Designing a nanobody against YqjI

The target is YqjI, a transcriptional regulator from Bacillota, or possibly one domain of it.

Target sequence: MAKKSFYKIEMLFLKILEKEDCYGYQLTQSIQDITNGQIKIAEGTMYPILYKLQDQGYISDRQVKVGKRQTRVYYHLEPAGKEYLSQLTHDYYQMVNYPSHAVQ

Starting nanobody: EVQLVESGGRLVRTGGSLRLSCAASGLIFDRGPRSWFRQAPGKEREVVADIGTYSGVTWHADFVKGRFTISRDNAKNTVYLQMNSLKPEDTAVYYCARPHTRSPFLDYHWGQGTQVTVSS

Computed backbone of the complex, before any changes:
Amino acid sequence: MAKKSFYKIEMLFLKILEKEDCYGYQLTQSIQDITNGQIKIAEGTMYPILYKLQDQGYISDRQVKVGKRQTRVYYHLEPAGKEYLSQLTHDYYQMVNYPSHAVQ
Amino acid sequence: EVQLVESGGRLVRTGGSLRLSCAASGLIFDRGPRSWFRQAPGKEREVVADIGTYSGVTWHADFVKGRFTISRDNAKNTVYLQMNSLKPEDTAVYYCARPHTRSPFLDYHWGQGTQVTVSS
């Protein structure tokens, strides 16, 4: 992977959810914060990724009402997702920790 | 069980300021309050602001943006709502809350509420 693509964006979502359940806005803002603004993910890009993680059993969701006709979807990291995150994290540090100039 | 206790609600004048506090008892650090809601007479309870416990990411509803600020003291497991430029429309019972993780019947754990009344 190139340095900018050394990690899958999935790793970032899962690392955030490892700390606490989050809804979409919290996820996009958290990614922006931890990447110092380098990664800005629109909701239209984020939700297909989250759906795929759900389909694979790595995360789950629940909907809660927060006002009149207002709902939030909170995401939760499942045990299988923790295992996947561990693998993603290991793969990332293998790339970073070995002397490699595969990054362009 | 989560026990959330709000405090600080009182009568204030239009344009005034007020700070609400919410503490949790019997909770581990990462399960404390994360949100403020309010319920005005005749209206449904609505979210005012929330904050991520670990990320510190804040969100404020448009109707309070620029006037209210949510904050959190993780050492005290306490969430605050600083309310400035108060308007009569802000009169409501204010509730702190945290998302309920596994109950199909409860969306949030709620406090008892604290009354804020803004007079003209």

Numbering runs sequentially along each chain, with no antibody scheme. The target site spans a helical face (including I16, K19, Y25, Q26, Q29 and S30), a loop from E20 to Y23, and strands bearing R62, V64, V66, R72, Y74 and H76. All structures and binding effects here are computed estimates, still awaiting confirmation by experiment. Each mutant is compared with the parent sequence, the best design so far, and its mutations carry forward only if it outperforms that parent. Mutations always refer to the binder.

1. Y54F+T101R underperforms the parent sequence by a wide margin in silico. In CDR2, Y54 originally rests against target K19 and E20, while T101 in CDR3 only grazes target D21 and R62. The mutant has no reliably predicted pose, and neither mutation can be blamed separately.

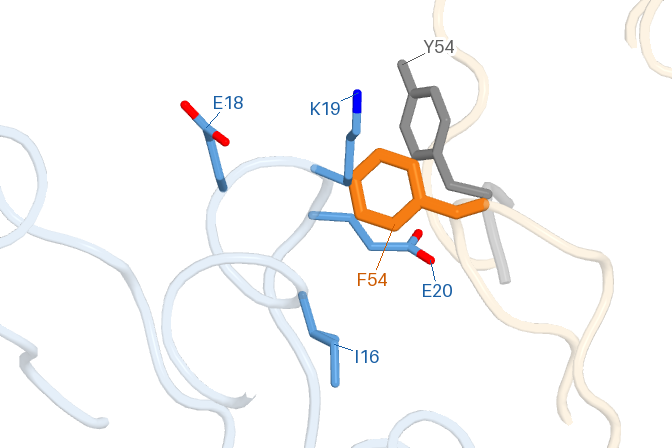
Y54F overlaid on the parent pose, with the old side chain gray, the new one orange, and target I16, E18, K19 and E20 blue. These views use one predicted model apiece and draw its polar contacts as dashes; the text follows the consensus of the predictions, so the two can differ.

2. F29I outperforms in silico and becomes the parent sequence. Neither side chain at this CDR1 position steadily contacts the target. However, binder S55 gains a backbone hydrogen bond to target E20, and binder V57 now meets target Q26, suggesting an indirect effect on how CDR2 sits.

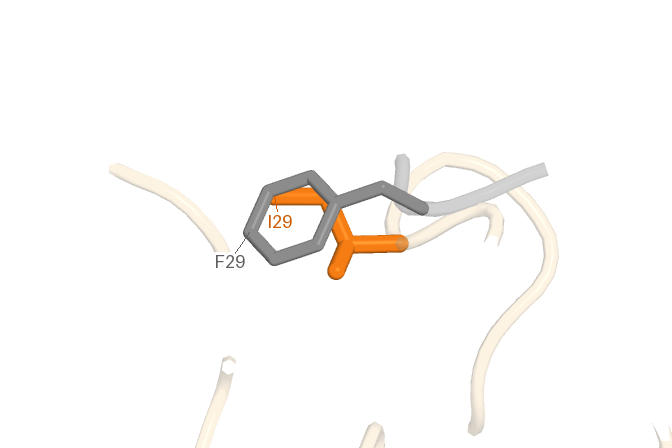
F29I, with no target residue near enough to draw.

3. Y54G severely underperforms in silico, leaving no dependable pose. Glycine removes the ring lying against target K19 and E20. It may also loosen the backbone that hydrogen-bonds to E20, so this tyrosine appears to anchor CDR2.

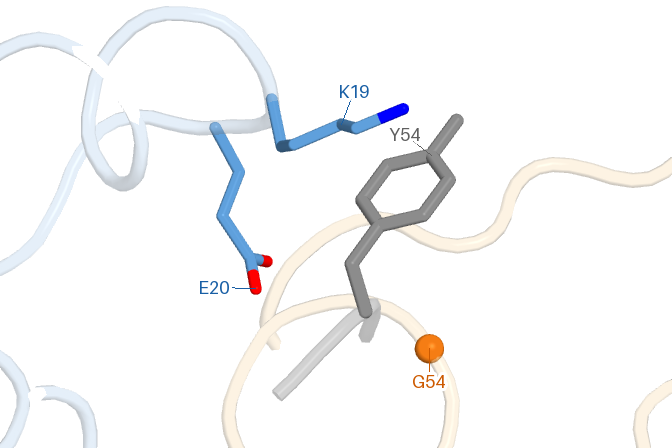
Y54G overlaid on the parent pose, beside target K19 and E20.

4. In silico, R34Q+V57Q greatly underperforms. Binder R34 in CDR1 forms a salt bridge with target E20 and hydrogen-bonds to target D21 and Q26, while binder V57 lies against target Y25, Q26 and Q29. Glutamine removes the charge from one position and makes the other polar. Either could explain why no clear pose emerges.

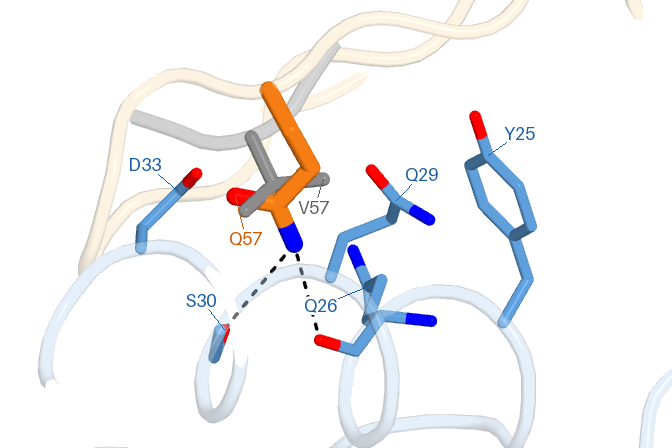
V57Q with target Y25, Q26, Q29, S30 and D33.

5. T58K+Y108P also underperforms heavily in silico, and its placement is uncertain. Binder T58 only brushes target Y25, whereas Y108 in CDR3 covers target V64 and V66. Trading that ring for a backbone-restricting proline seems the likelier cause.

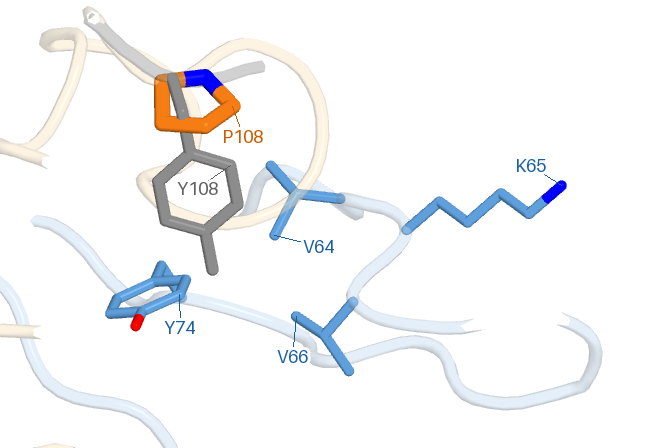
Y108P overlaid on the parent pose, beside target V64, K65, V66 and Y74.

6. The pair V57Q+Y108I strongly underperforms in silico. It alters both the valine on the target helix and the tyrosine over target V64 and V66, and no trustworthy pose remains. Isoleucine is hydrophobic too, but V57Q prevents us from judging it alone.

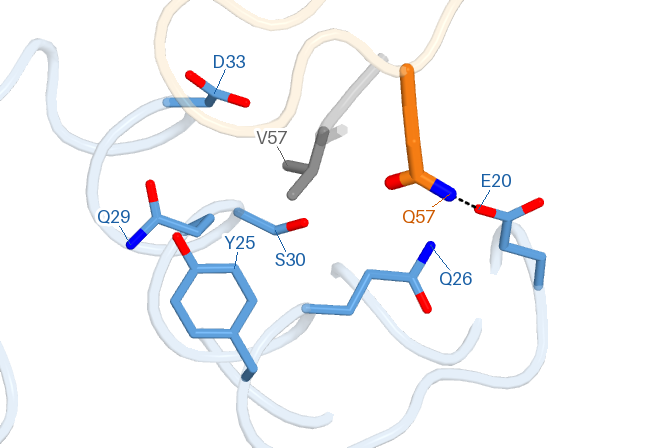
V57Q with target E20, Y25, Q26, Q29 and S30.

7. V57F+P104D underperforms sharply in silico, without a credible pose. Phenylalanine may be too bulky for valine's place against target Y25, Q26 and Q29. Binder P104 scarcely meets target R62, but its rigidity could help shape CDR3.

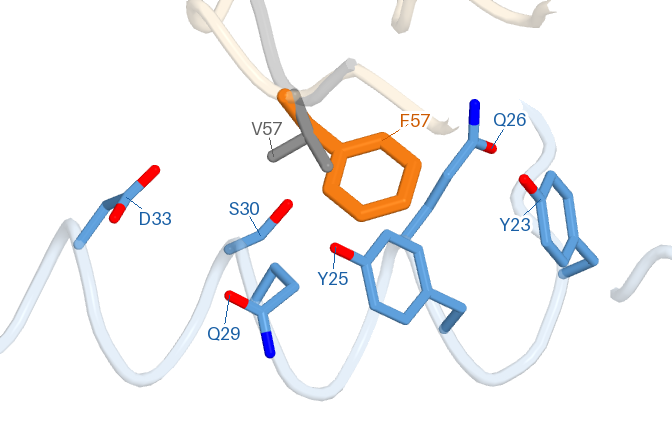
V57F overlaid on the parent pose, beside target Y25, Q26, Q29 and S30.

8. P33S underperforms in silico. Proline has no steady contact here, while serine hydrogen-bonds to target Q26 and Y74, and nearby binder R31 gains contacts too. Yet binder L106 and D107 lose their bonds to target R62, so the gains in CDR1 apparently fail to repay the loss in CDR3.

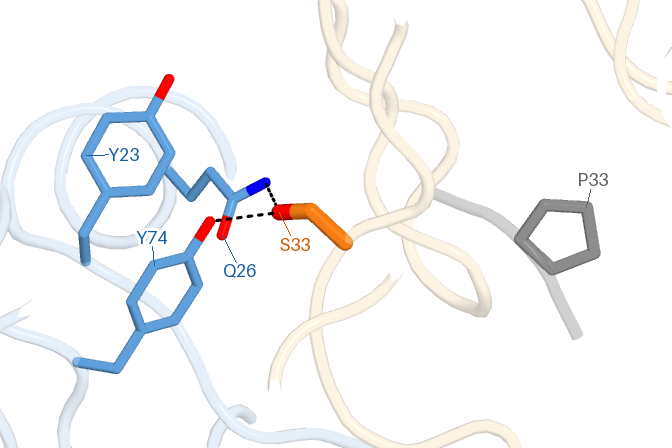
P33S with target Y23, Q26 and Y74, the parent overlaid on the mutant pose.

9. The charge reversal R31D markedly underperforms in silico. Neither residue holds a steady target contact, so the cause is probably indirect. Binder T101 loses its packing against target D21, and binder S103 and L106 lose backbone hydrogen bonds to target R62.

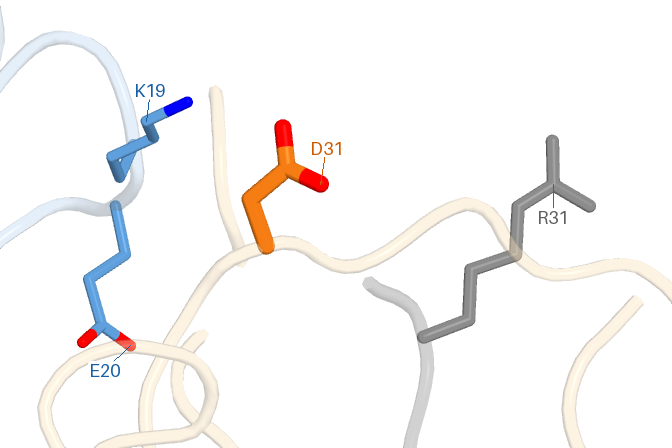
R31D with target K19 and E20, the parent overlaid on the mutant pose.

10. S55T+P99V+L106V outperforms in silico, and all three mutations carry forward. T55 keeps serine's backbone hydrogen bond to target E20, adds another hydrogen bond to it, and packs against target E20 and S30. V99 extends proline's contact with target Y74 to V64, while V106 preserves the backbone bond to target R62. Small branched side chains plausibly fill the interface better, though no single mutation can take the credit.

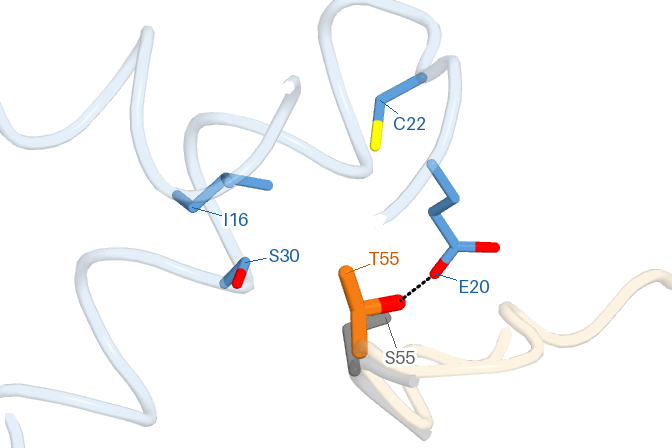
S55T with target I16, E20, C22 and S30.

11. G52M+T53G outperforms in silico, giving a new parent sequence. Where G52 hardly reaches the target, methionine lies across target E20, C22 and Q26, and G53 retains the backbone bond to E20. Binder Y54 gains contact with target I16, binder T55 shifts its hydrogen bonding from target E20 to S30, and binder V57 leaves target Y25. Together, the mutations seem to reseat CDR2 more snugly.

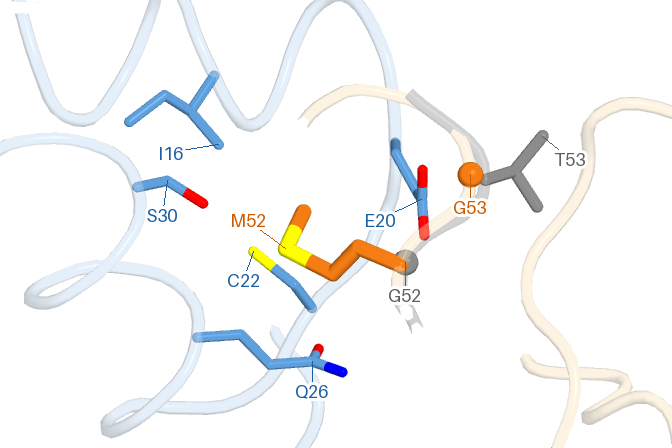
G52M+T53G with target I16, E20, C22, Q26 and S30.

12. M52Y substantially underperforms in silico. Tyrosine keeps target E20 and C22, gives up Q26, and adds I16 and S30, including a hydrogen bond to the I16 backbone. These local contacts do not explain so large a drop, although binder T101 also loses its backbone bond to target R62.

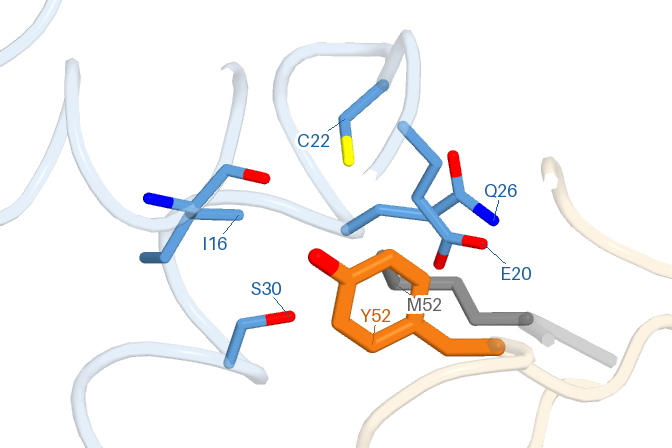
M52Y with target I16, E20, C22, Q26 and S30.

13. With R102L+D107S, the nanobody underperforms in silico. Binder R102 leans on target H76, while binder D107 forms a salt bridge with target R62 and touches V64. Their replacements make only glancing contact, so lost charge pairing and lost packing may both contribute.

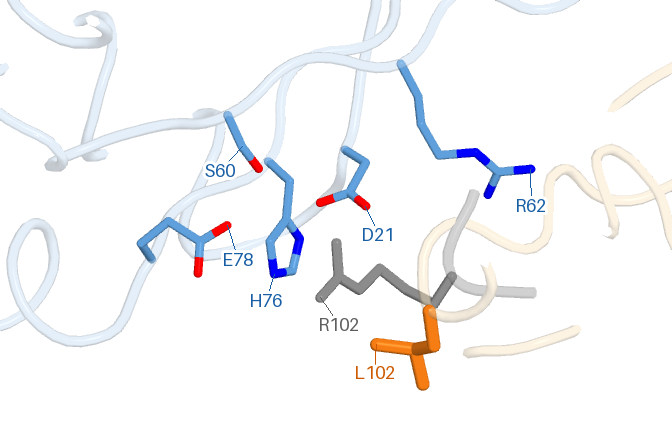
R102L with target D21, S60, R62, H76 and E78.

14. M52K+T55R+T58V underperforms drastically in silico and cannot be placed reliably. Long, positively charged side chains replace both the packed methionine and the threonine bonded to target S30, perhaps crowding the site or burying charge. Binder T58 has little contact to lose.

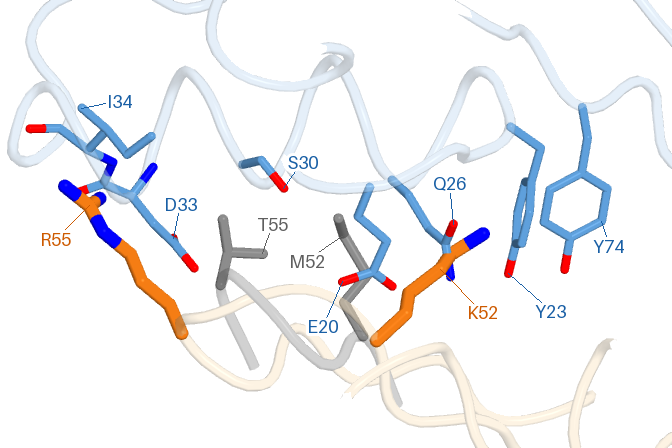
M52K+T55R overlaid on the parent pose, beside target E20, Q26, S30 and D33.

15. In silico, W59S+V99L+R102L underperforms by a large margin, with no convincing pose. Serine removes the broad ring lying on target Y25 and R72. The leucines alter packing against target V64, Y74 and H76, so the damage could be shared.

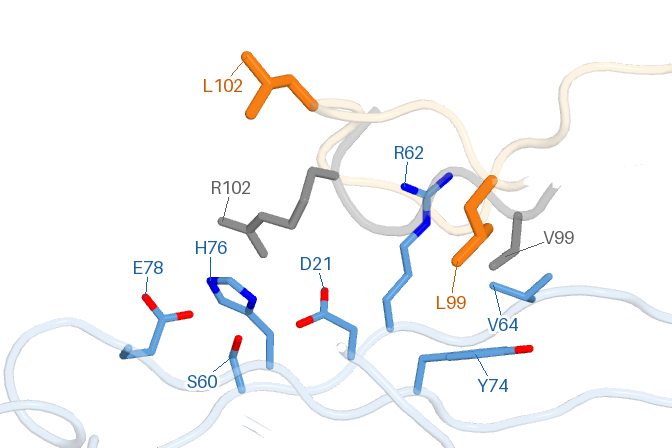
V99L+R102L overlaid on the parent pose, beside target R62, V64, Y74 and H76.

16. Y54N+T101R underperforms in silico. N54 keeps target K19 and the backbone bond to E20, but loses tyrosine's packing on I16 and E20. R101 gains a salt bridge with target D21 and contacts with H76, yet binder positions 101, 103 and 106 lose their backbone bonds to target R62. The new charge pair apparently cannot compensate.

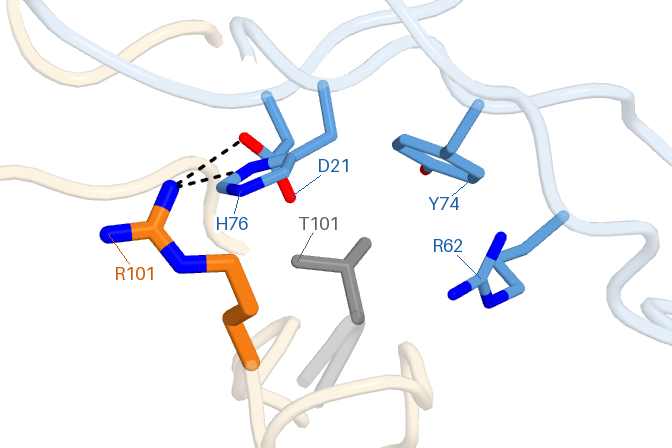
T101R with target D21, R62, Y74 and H76.

17. Y54D+W59F greatly underperforms in silico. D54 no longer packs against target I16 or E20, whose negative charge may repel it. F59 keeps target Y25 but loses tryptophan's reach to R72. Binder D50 also loses packing on target Y23, and binder T55 releases target S30.

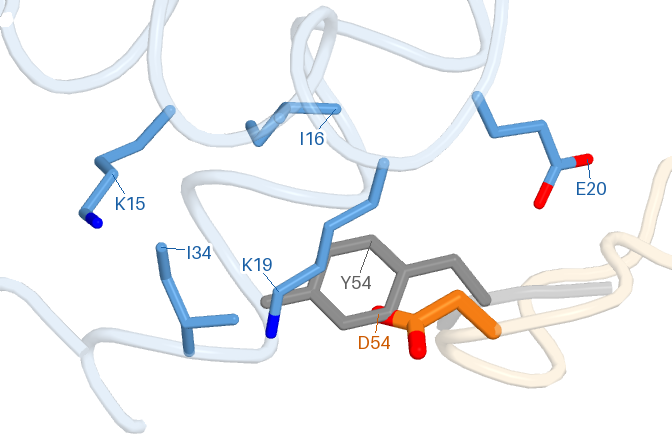
Y54D with target K15, I16, K19, E20 and I34.

18. D50F+V99G+V106Q underperforms severely in silico, leaving the pose unresolved. Phenylalanine cannot reproduce D50's hydrogen bond to target Y23 or its salt bridge with R72, and glycine removes the side chain covering target V64 and Y74. V106 bonds to target R62 through its backbone, so that mutation may matter less.

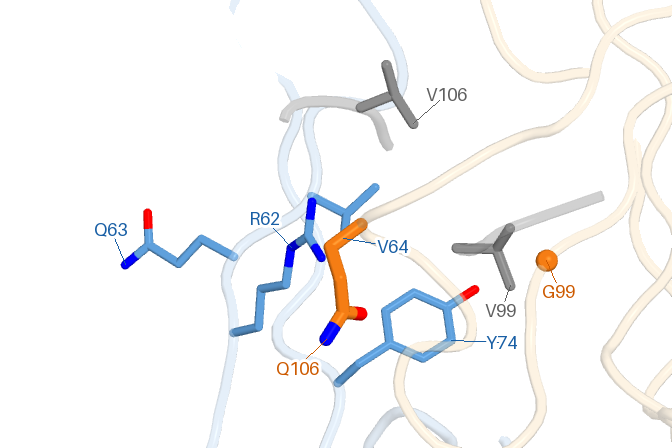
V99G+V106Q overlaid on the parent pose, beside target R62, Q63, V64 and Y74.

The best design overall is mutant 11, carrying F29I+G52M+T53G+S55T+P99V+L106V. It far outperforms the starting nanobody in silico, and its interface is predicted with confidence.

Final sequence: EVQLVESGGRLVRTGGSLRLSCAASGLIIDRGPRSWFRQAPGKEREVVADIMGYTGVTWHADFVKGRFTISRDNAKNTVYLQMNSLKPEDTAVYYCARVHTRSPFVDYHWGQGTQVTVSS

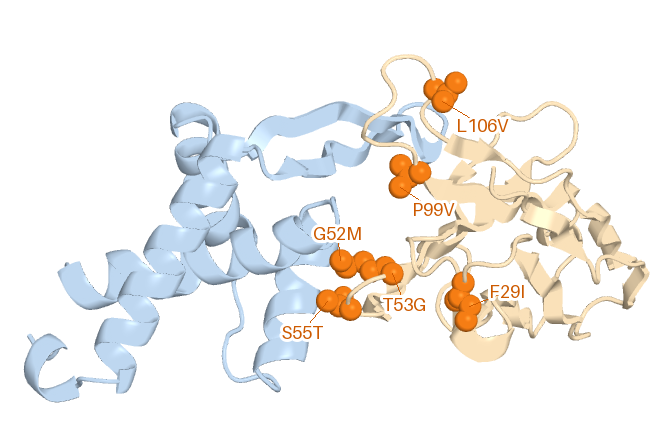
The final complex, with the target pale blue, the binder pale orange, and side chains that differ from the start as orange spheres.

On the target's helical face and adjoining loop, the predictions favor a closely fitted CDR2: flexible methionine at 52 paired with glycine at 53, tyrosine at 54, and compact threonine and valine at 55 and 57. Acidic D50 and the large ring of W59 connect the binder to target Y23, Y25 and R72.

Along the strands, they favor hydrophobic cover from binder V99 and Y108, with target R62 held by acidic D107 and the CDR3 backbone. Framework F37 and V47 meet target V66, and framework E44 pairs with target K65, although no mutant tests these positions.

The predictions argue against small replacements at binder position 54, tyrosine at 52, serine at 33 and aspartate at 31. Less certainly, because the evidence comes from combined mutations, they disfavor positive charges at 52 and 55 and larger residues at 57. Above all, they favor preserving the hold on target R62: mutants that loosen it underperform in silico even when they gain contacts elsewhere.